The target is a Roadblock/LAMTOR2 domain-containing protein from Gammaproteobacteria.

Target sequence: MLQQRSAPDSLIHTAQQQIKEILTNVSGVEYVMICSSDGFELTSAYKKNVTNTGKLAAVSSSILAMVQAFLSEINLHGCQSITLEAENGKAFLSAVPNKNYPMLIVALTSQEVLLGQLLFSLKRCSGNIVQADAHYTS

Starting minibinder sequence: SPSLTLNRAGLIALHKVVKPKIIRRLREELADVEPPGEQRRIEREVREALDEENEEILEVFDEQLGLN

Modelled complex:
Amino acid sequence: MLQQRSAPDSLIHTAQQQIKEILTNVSGVEYVMICSSDGFELTSAYKKNVTNTGKLAAVSSSILAMVQAFLSEINLHGCQSITLEAENGKAFLSAVPNKNYPMLIVALTSQEVLLGQLLFSLKRCSGNIVQADAHYTS
Amino acid sequence: SPSLTLNRAGLIALHKVVKPKIIRRLREELADVEPPGEQRRIEREVREALDEENEEILEVFDEQLGLN
Repeated sequence: MLQQRSAPDSLIHTAQQQIKEILTNVSGVEYVMICSSDGFELTSAYKKNVTNTGKLAAVSSSILAMVQAFLSEINLHGCQSITLEAENGKAFLSAVPNKNYPMLIVALTSQEVLLGQLLFSLKRCSGNIVQADAHYTS
Repeated sequence: SPSLTLNRAGLIALHKVVKPKIIRRLREELADVEPPGEQRRIEREVREALDEENEEILEVFDEQLGLN
């Protein structure tokens, strides 16, 4: 039985504003998506549209889960980011460790993206979303 | 916080390492809960699903990041 998860509209709005800032402030970022940790797209922002965004969300969640499983087998824990490198671009998968509504940032970039700018922006984005999530209690 | 960098070959290798560990955990969870024939059937289905998932991962990676 599949369980579909969503997040409150105000939290998704905050996430949308944060990923728009990444797109604006970091040269080389082409597409950014926020999805639930179990692989459902919540929001996106882009300079270049991407097809099959549902599959991208699901695949990104699966990759993160597999990496975490692998690292756990060698007693490494807490992996929250993965870089996928290819000849024409990169993908960055960054966990957003919300207590109430766990999320994942997926960024698709050119090869020439400035890594320091991107990593700083992803960390800031994640932190702002975590802070907003903290307002939701069970 | 730790991070990991992967290319296409790394995704293939990750699948090859992780699949047997998932199957081992599955066998442990099914022991003494399911009849042996049912255990083997479930294990086969999970193995096939993991392979199909890996094929989808590689297809999306190729499409979005341009390996083809």

All structures and binding outcomes here are computational predictions, and none has been measured.

Q: Binder L4 sits in the binder's strand, where it contacts target V67 and forms backbone hydrogen bonds with target S81 and T83. What does L4I do to predicted affinity?

A: It raises it. I4 keeps those contacts and also reaches target I82. Isoleucine branches close to the backbone and generally suits strands, which may help it settle here. This variant becomes the parent sequence, the best so far and the basis for the next trial.

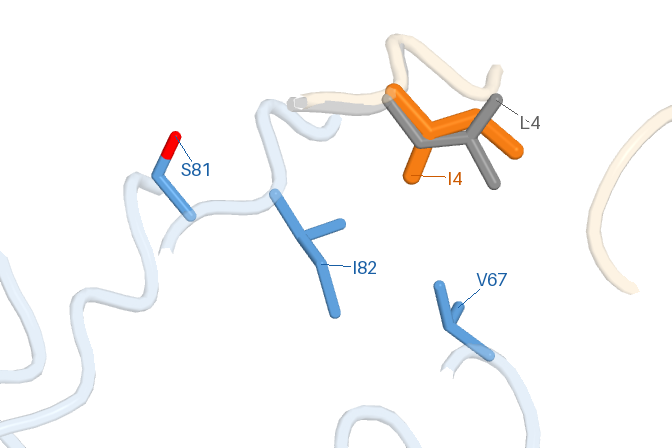
L4I is shown with the old side chain in gray, the new one in orange, and target V67, S81 and I82 in blue. The close-ups each come from a single predicted structure, whose polar contacts are dashed; some don't hold up in repeat predictions, and the text doesn't count them.

Q: Binder K21, in the first helix, rests against target E73 and forms a salt bridge with it. True or false: K21I would boost predicted affinity?

A: True, predicted affinity goes up. I21 still touches target E73, and binder R24 takes over the salt bridge, although binder L14 loses contact with target F70. A compact nonpolar residue may suit this spot when a neighbor can supply the charge. K21I joins the parent sequence.

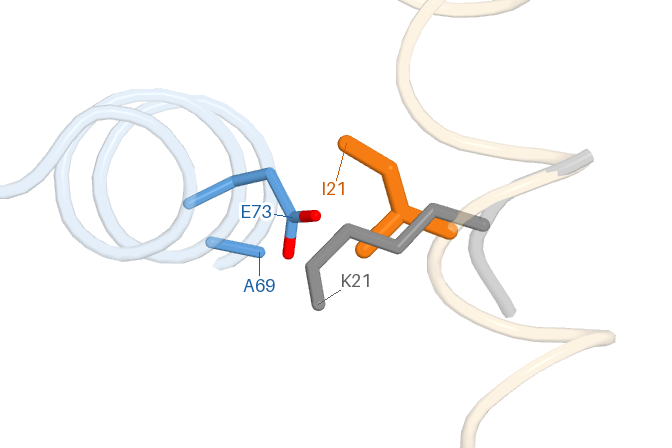
K21I is shown with target A69 and E73.

Q: Binder L67, in the C-terminal loop, only grazes target N88. Would you keep the L67K variant or drop it?

A: Either way; predicted binding hardly shifts. K67 finds no lasting contact with the target, suggesting that neither side chain contributes much in this setting. The parent sequence retains L67.

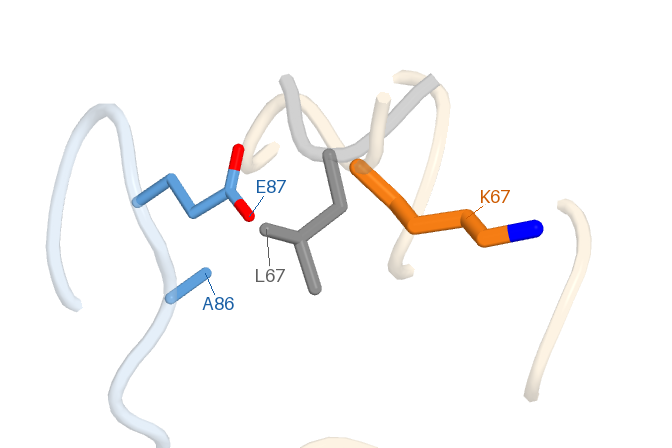
L67K is shown with target A86 and E87.

Q: This trial pairs N7H with E56Q. Binder N7, in a loop, brushes target E85, while binder E56, in the second helix, lies against target K55 and V59. What is the predicted consequence for binding?

A: Decline. H7 contacts and hydrogen-bonds to target E85, while Q56 keeps target K55 but loses V59. Binder E59 gains a salt bridge to target K55, and binder L65 reaches target L84. Removing a negative charge beside target K55 could be costly, but neither mutation is tested alone. Both are set aside.

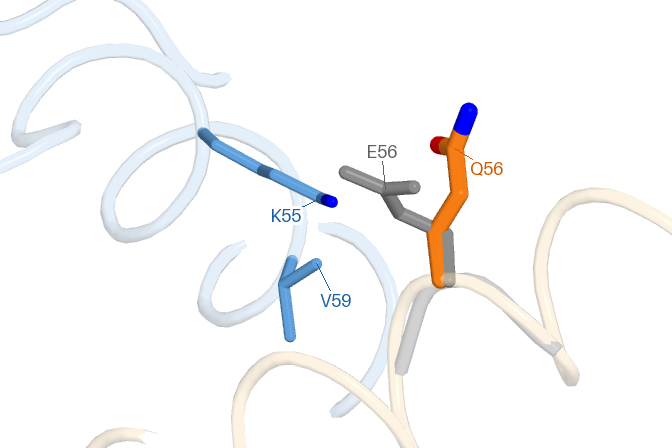
E56Q is shown with target K55 and V59.

Q: In the binder's strand, I4 contacts target V67 and L71, and L6 contacts target L84. Their backbones pair with target S81, T83 and E85. Does the variant carrying I4H and L6K lose predicted affinity?

A: Yes, the predicted loss is large. The variant cannot be placed reliably on the target, so its contacts are unknown. Polar or charged side chains probably suit this nonpolar surface poorly, though the effects of the two mutations cannot be separated. The parent sequence stands.

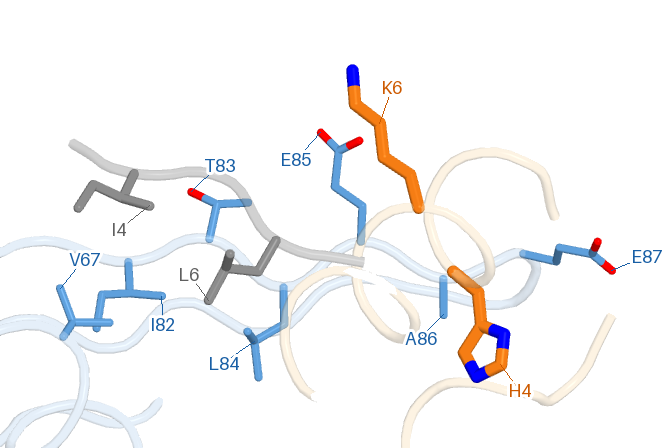
I4H and L6K are laid onto the parent sequence's pose, with target residues including V67, I82 and L84.

Q: Binder V18, in the first helix, nestles against target M66 and F70. Could you tell me whether V18L is likely to hurt the interaction?

A: Yes, it is predicted to hurt. L18 adds target A69, and binder L14 regains target F70. However, binder R24 loses its salt bridge to target E73, and binder E53 no longer rests against target S62. The longer side chain may nudge the helices out of position. V18 stays.

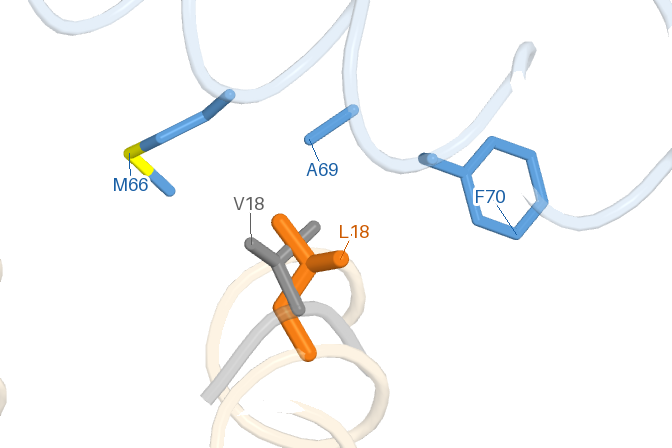
V18L is shown with target M66, A69 and F70.

Q: Binder I4 touches target V67 and L71 while its backbone pairs with target S81 and T83. What does I4S do to predicted affinity?

A: It lowers it sharply. S4 retains only the backbone pairing with target T83, though binder I21 picks up target F70. Serine is probably too small and polar to anchor the strand on this hydrophobic patch. The parent sequence keeps I4.

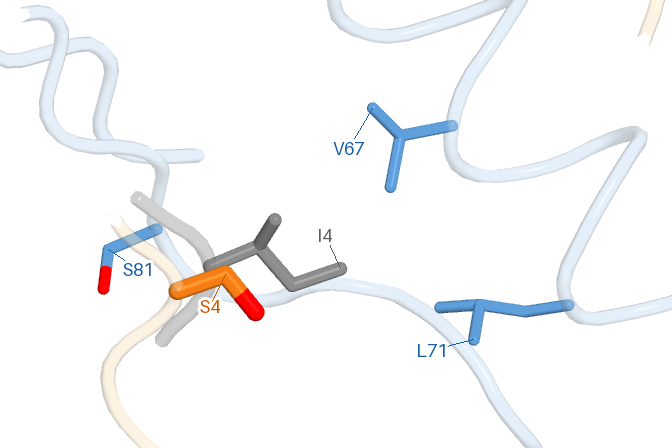
I4S is shown with target V67, L71 and S81.

Q: Binder L65, at the end of the second helix, lies across target G89, K90 and A91. True or false: L65D would boost predicted affinity?

A: False; predicted affinity falls steeply. D65 shifts to target A86 and E87 and hydrogen-bonds with E87 and N88, bringing its negative charge close to that of E87. Binder F61 loses target L84, and binder G66 loses its hydrogen bond to target N88. Lost nonpolar packing and charge repulsion are both plausible causes. L65 stays.

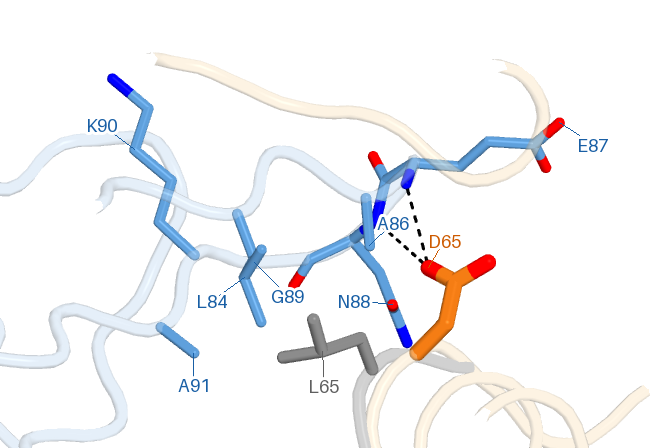
L65D is shown with target L84 and A86 through A91.

Q: L65Q puts a neutral, polar side chain in place of the same binder leucine, which covers target G89, K90 and A91. Would you keep this variant or drop it?

A: Drop it; predicted binding suffers badly. Q65 moves to target A86 and N88, and binder N68 gains hydrogen bonds to target K48 and N88. Binder F61 and G66 lose the same contacts as with aspartate. Since glutamine is uncharged, loss of leucine's hydrophobic fit is the likelier shared explanation.

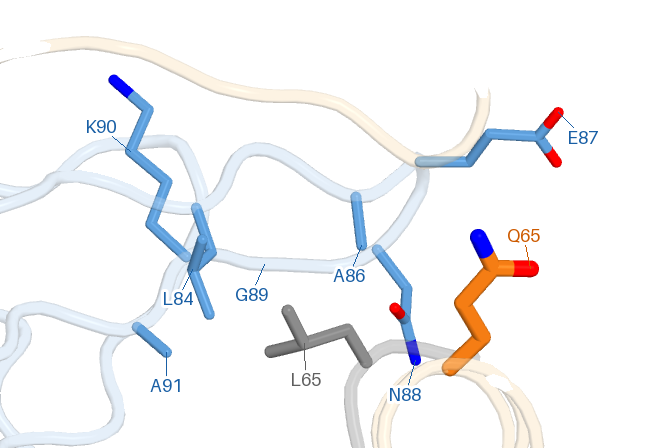
L65Q is shown with target L84 and A86 through A91.

Q: This trial combines L14I with L65D. Binder L14, in the first helix, touches target M66 and V67, and binder L65 touches target G89, K90 and A91. What verdict describes the predicted effect on binding?

A: Decline, and a large one. I14 keeps target M66 and trades V67 for F70, while D65 again sits near the like charge of target E87. New contacts from binder E59, Q64 and N68 do not make up the loss. L65D is very damaging alone, so this says little about L14I. Neither is carried forward.

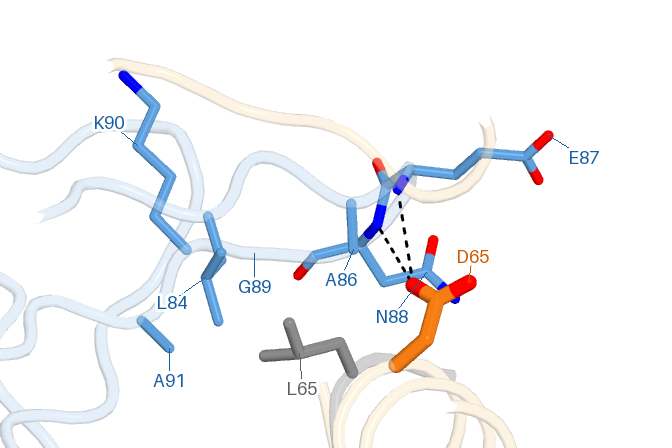
L65D in the double variant is shown with target L84 and A86 through A91.

Q: Binder L6 pairs its backbone with target T83 and E85 and sets its side chain against target L84. Does the L6V variant lose predicted affinity?

A: Yes, predicted affinity drops. V6 preserves the backbone pairing but no longer reaches target L84, while binder L14 gains target F70. Valine generally favors strands, but this position seems to need leucine's reach. L6 stays.

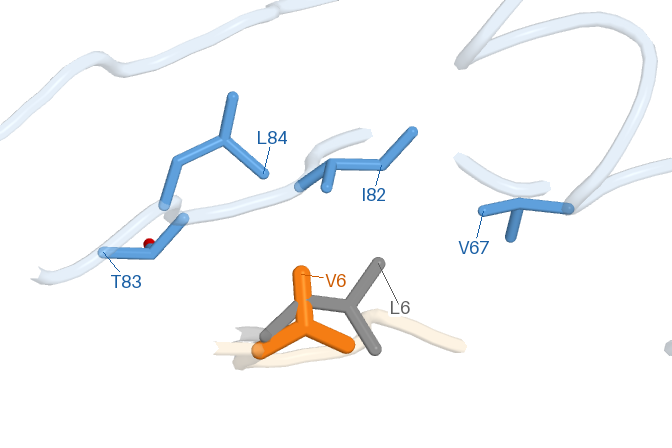
L6V is shown with target V67, I82, T83 and L84.

Q: Binder V60, in the second helix, meets target L56 and V59. Could you let me know whether V60L is likely to hurt the interaction?

A: Yes, the modelled interaction weakens. L60 keeps both neighbors and adds target K55, which also gains a salt bridge from binder E59. These contacts do not explain the decline, although the larger side chain may crowd the site. The parent sequence keeps V60.

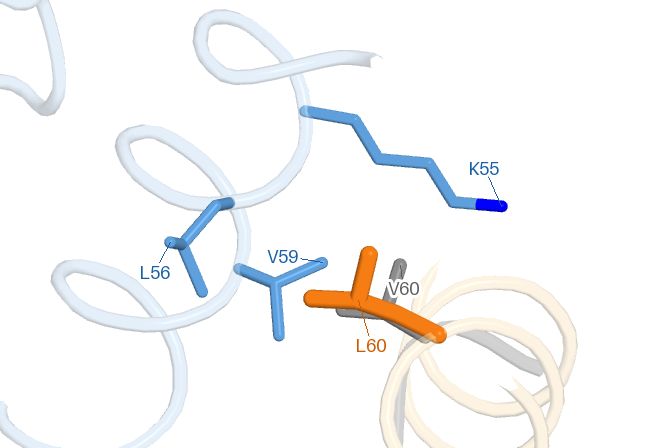
V60L is shown with target K55, L56 and V59.

Q: Binder S1, at the tip of the N-terminal loop, has no consistent contact with the target. What does S1V do to predicted affinity?

A: Nothing meaningful; it holds steady. V1 just skims target S81 and K123, and binder I4 gains target C79. The chain end is probably too loosely engaged for the mutation to matter. The parent sequence is unchanged.

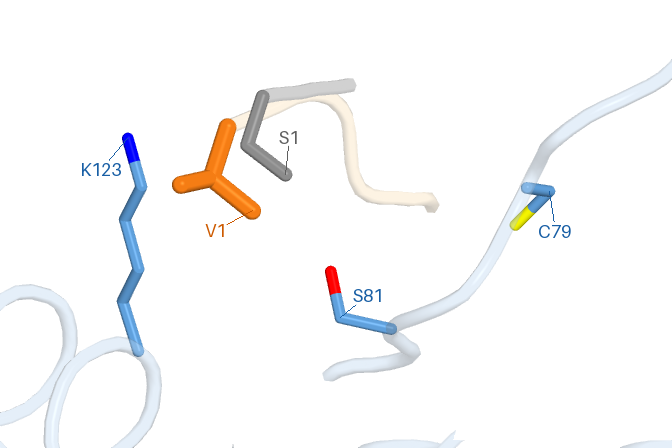
S1V is shown with target C79, S81 and K123.

Q: Binder E53, in the second helix, touches and hydrogen-bonds to target S62, while binder L67 lightly brushes target N88. True or false: E53L together with L67K would boost predicted affinity?

A: True, predicted affinity rises. L53 rests on target S62 without the hydrogen bond, K67 forms a salt bridge with target E87, and binder Q64 reaches target L108. L67K alone makes little difference, which points toward E53L, perhaps because leucine suits this largely nonpolar face of the target helix. However, E53L is not tested alone and the K67 salt bridge appears only with the pair, so they may act together. Both join the parent sequence.

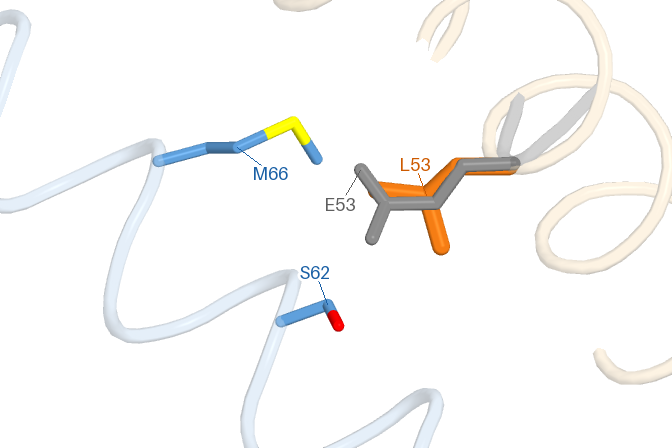
E53L is shown with target S62 and M66.

Q: Binder E63, in the second helix, hydrogen-bonds to the target loop residues T51 and N52. Would you keep the E63L variant or drop it?

A: Either way; predicted binding stays about level. L63 gives up the hydrogen bonds and only grazes target T51, and binder E56 loses target V59. Those bonds may offer little net gain because water can satisfy the same groups. The parent sequence retains E63.

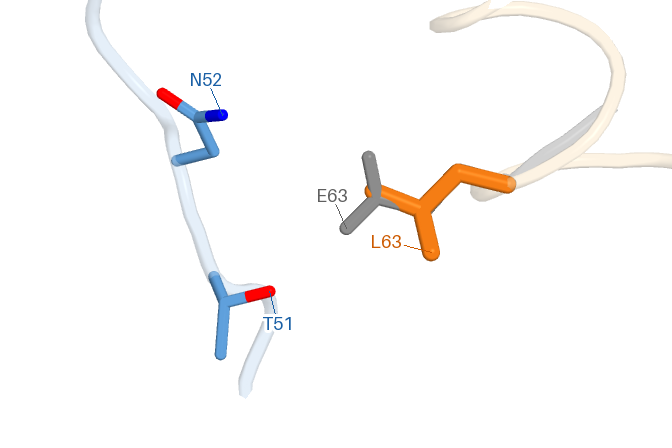
E63L is shown with target T51 and N52.

Q: E63M replaces that same binder glutamate, the partner of target T51 and N52, with a flexible nonpolar residue. What is the predicted consequence for binding?

A: None. M63 makes no persistent contact with the target, while binder F61 gains target E85 and binder I4 loses target V67. As with leucine, the result suggests that the hydrogen bonds here are dispensable. E63 stays.

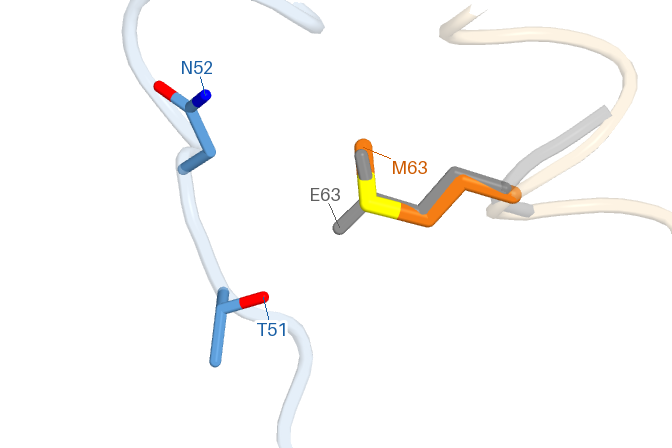
E63M is shown with target T51 and N52.

Q: Binder V18 sits against M66 and F70 on the target helix. Does the V18W variant lose predicted affinity?

A: Yes, a great deal. W18 keeps target M66 but loses F70, while binder I57 gains target M66. With leucine worse and tryptophan far worse, the space appears to fit a small side chain best. V18 remains in the parent sequence.

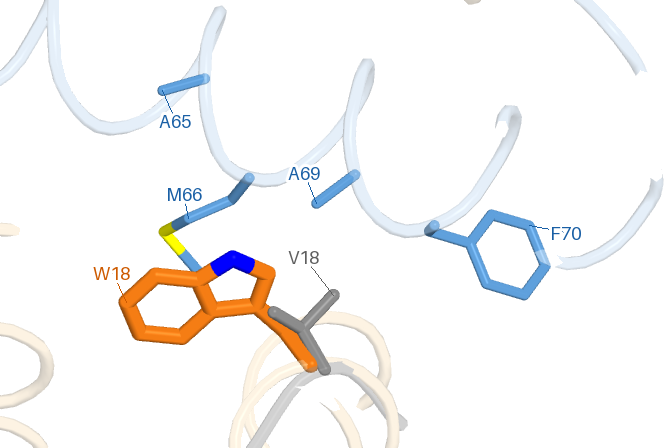
V18W is shown with target A65, M66, A69 and F70.

Q: Binder I21, in the first helix, leans on target F70 and E73. Would you mind telling me whether I21W is likely to hurt the interaction?

A: Yes, it is predicted to hurt severely. W21 touches the same target residues and binder L14 gains target F70, but binder V18 loses target M66. These modest changes do not fully explain so large a drop, though the bulky ring may disturb how the helix sits. The parent sequence keeps I21.

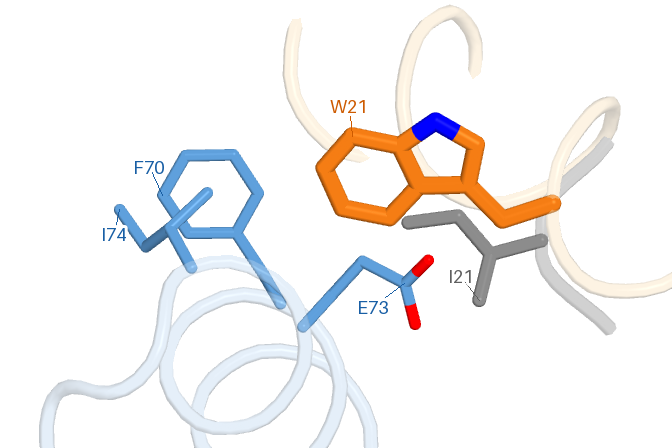
I21W is shown with target F70, E73 and I74.

The best design overall carries L4I, K21I, E53L and L67K. Its interface is modelled with confidence, and its predicted binding is far better than that of the starting sequence.

Final minibinder sequence: SPSITLNRAGLIALHKVVKPIIIRRLREELADVEPPGEQRRIEREVREALDELNEEILEVFDEQLGKN

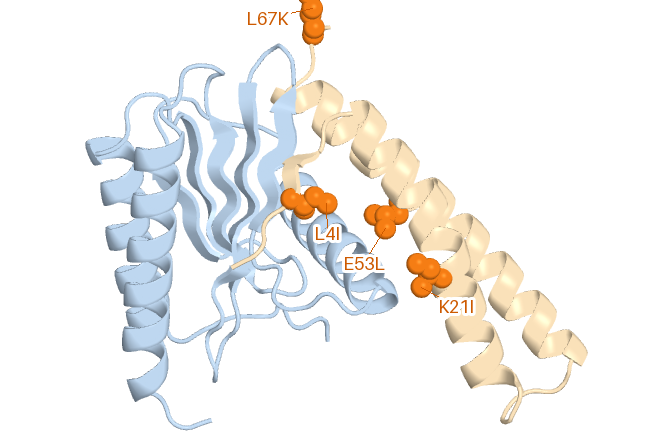
The final complex is shown with the target in pale blue, the binder in pale orange, and side chains that differ from the start as orange spheres.

The predictions favor a binder strand that pairs with target S81, T83 and E85 and is anchored by hydrophobic side chains. Of the residues tried, isoleucine does best at binder position 4, against target V67 and I82, and leucine at position 6, where it reaches target L84. Binder L65 appears to be another anchor, on target G89, K90 and A91.

Along the binder's helices, the predictions favor nonpolar residues of matched size: valine at 18 against target M66 and F70, isoleucine at 21 against target F70 and E73, and valine at 60 against target L56 and V59. Binder R24 and R25 complement the charge of target E73. Binder L53 and K67 are favored as a pair, facing target S62 and E87 respectively, while binder positions 1 and 63 tolerate the mutations tried.

The predictions argue against polar residues at binder positions 4 and 65, a shorter side chain at 6, extra bulk at 18 or 60, tryptophan at 21, and the pairing of N7H with E56Q. On this target, they reward a well-fitted hydrophobic side chain more reliably than an added contact or hydrogen bond.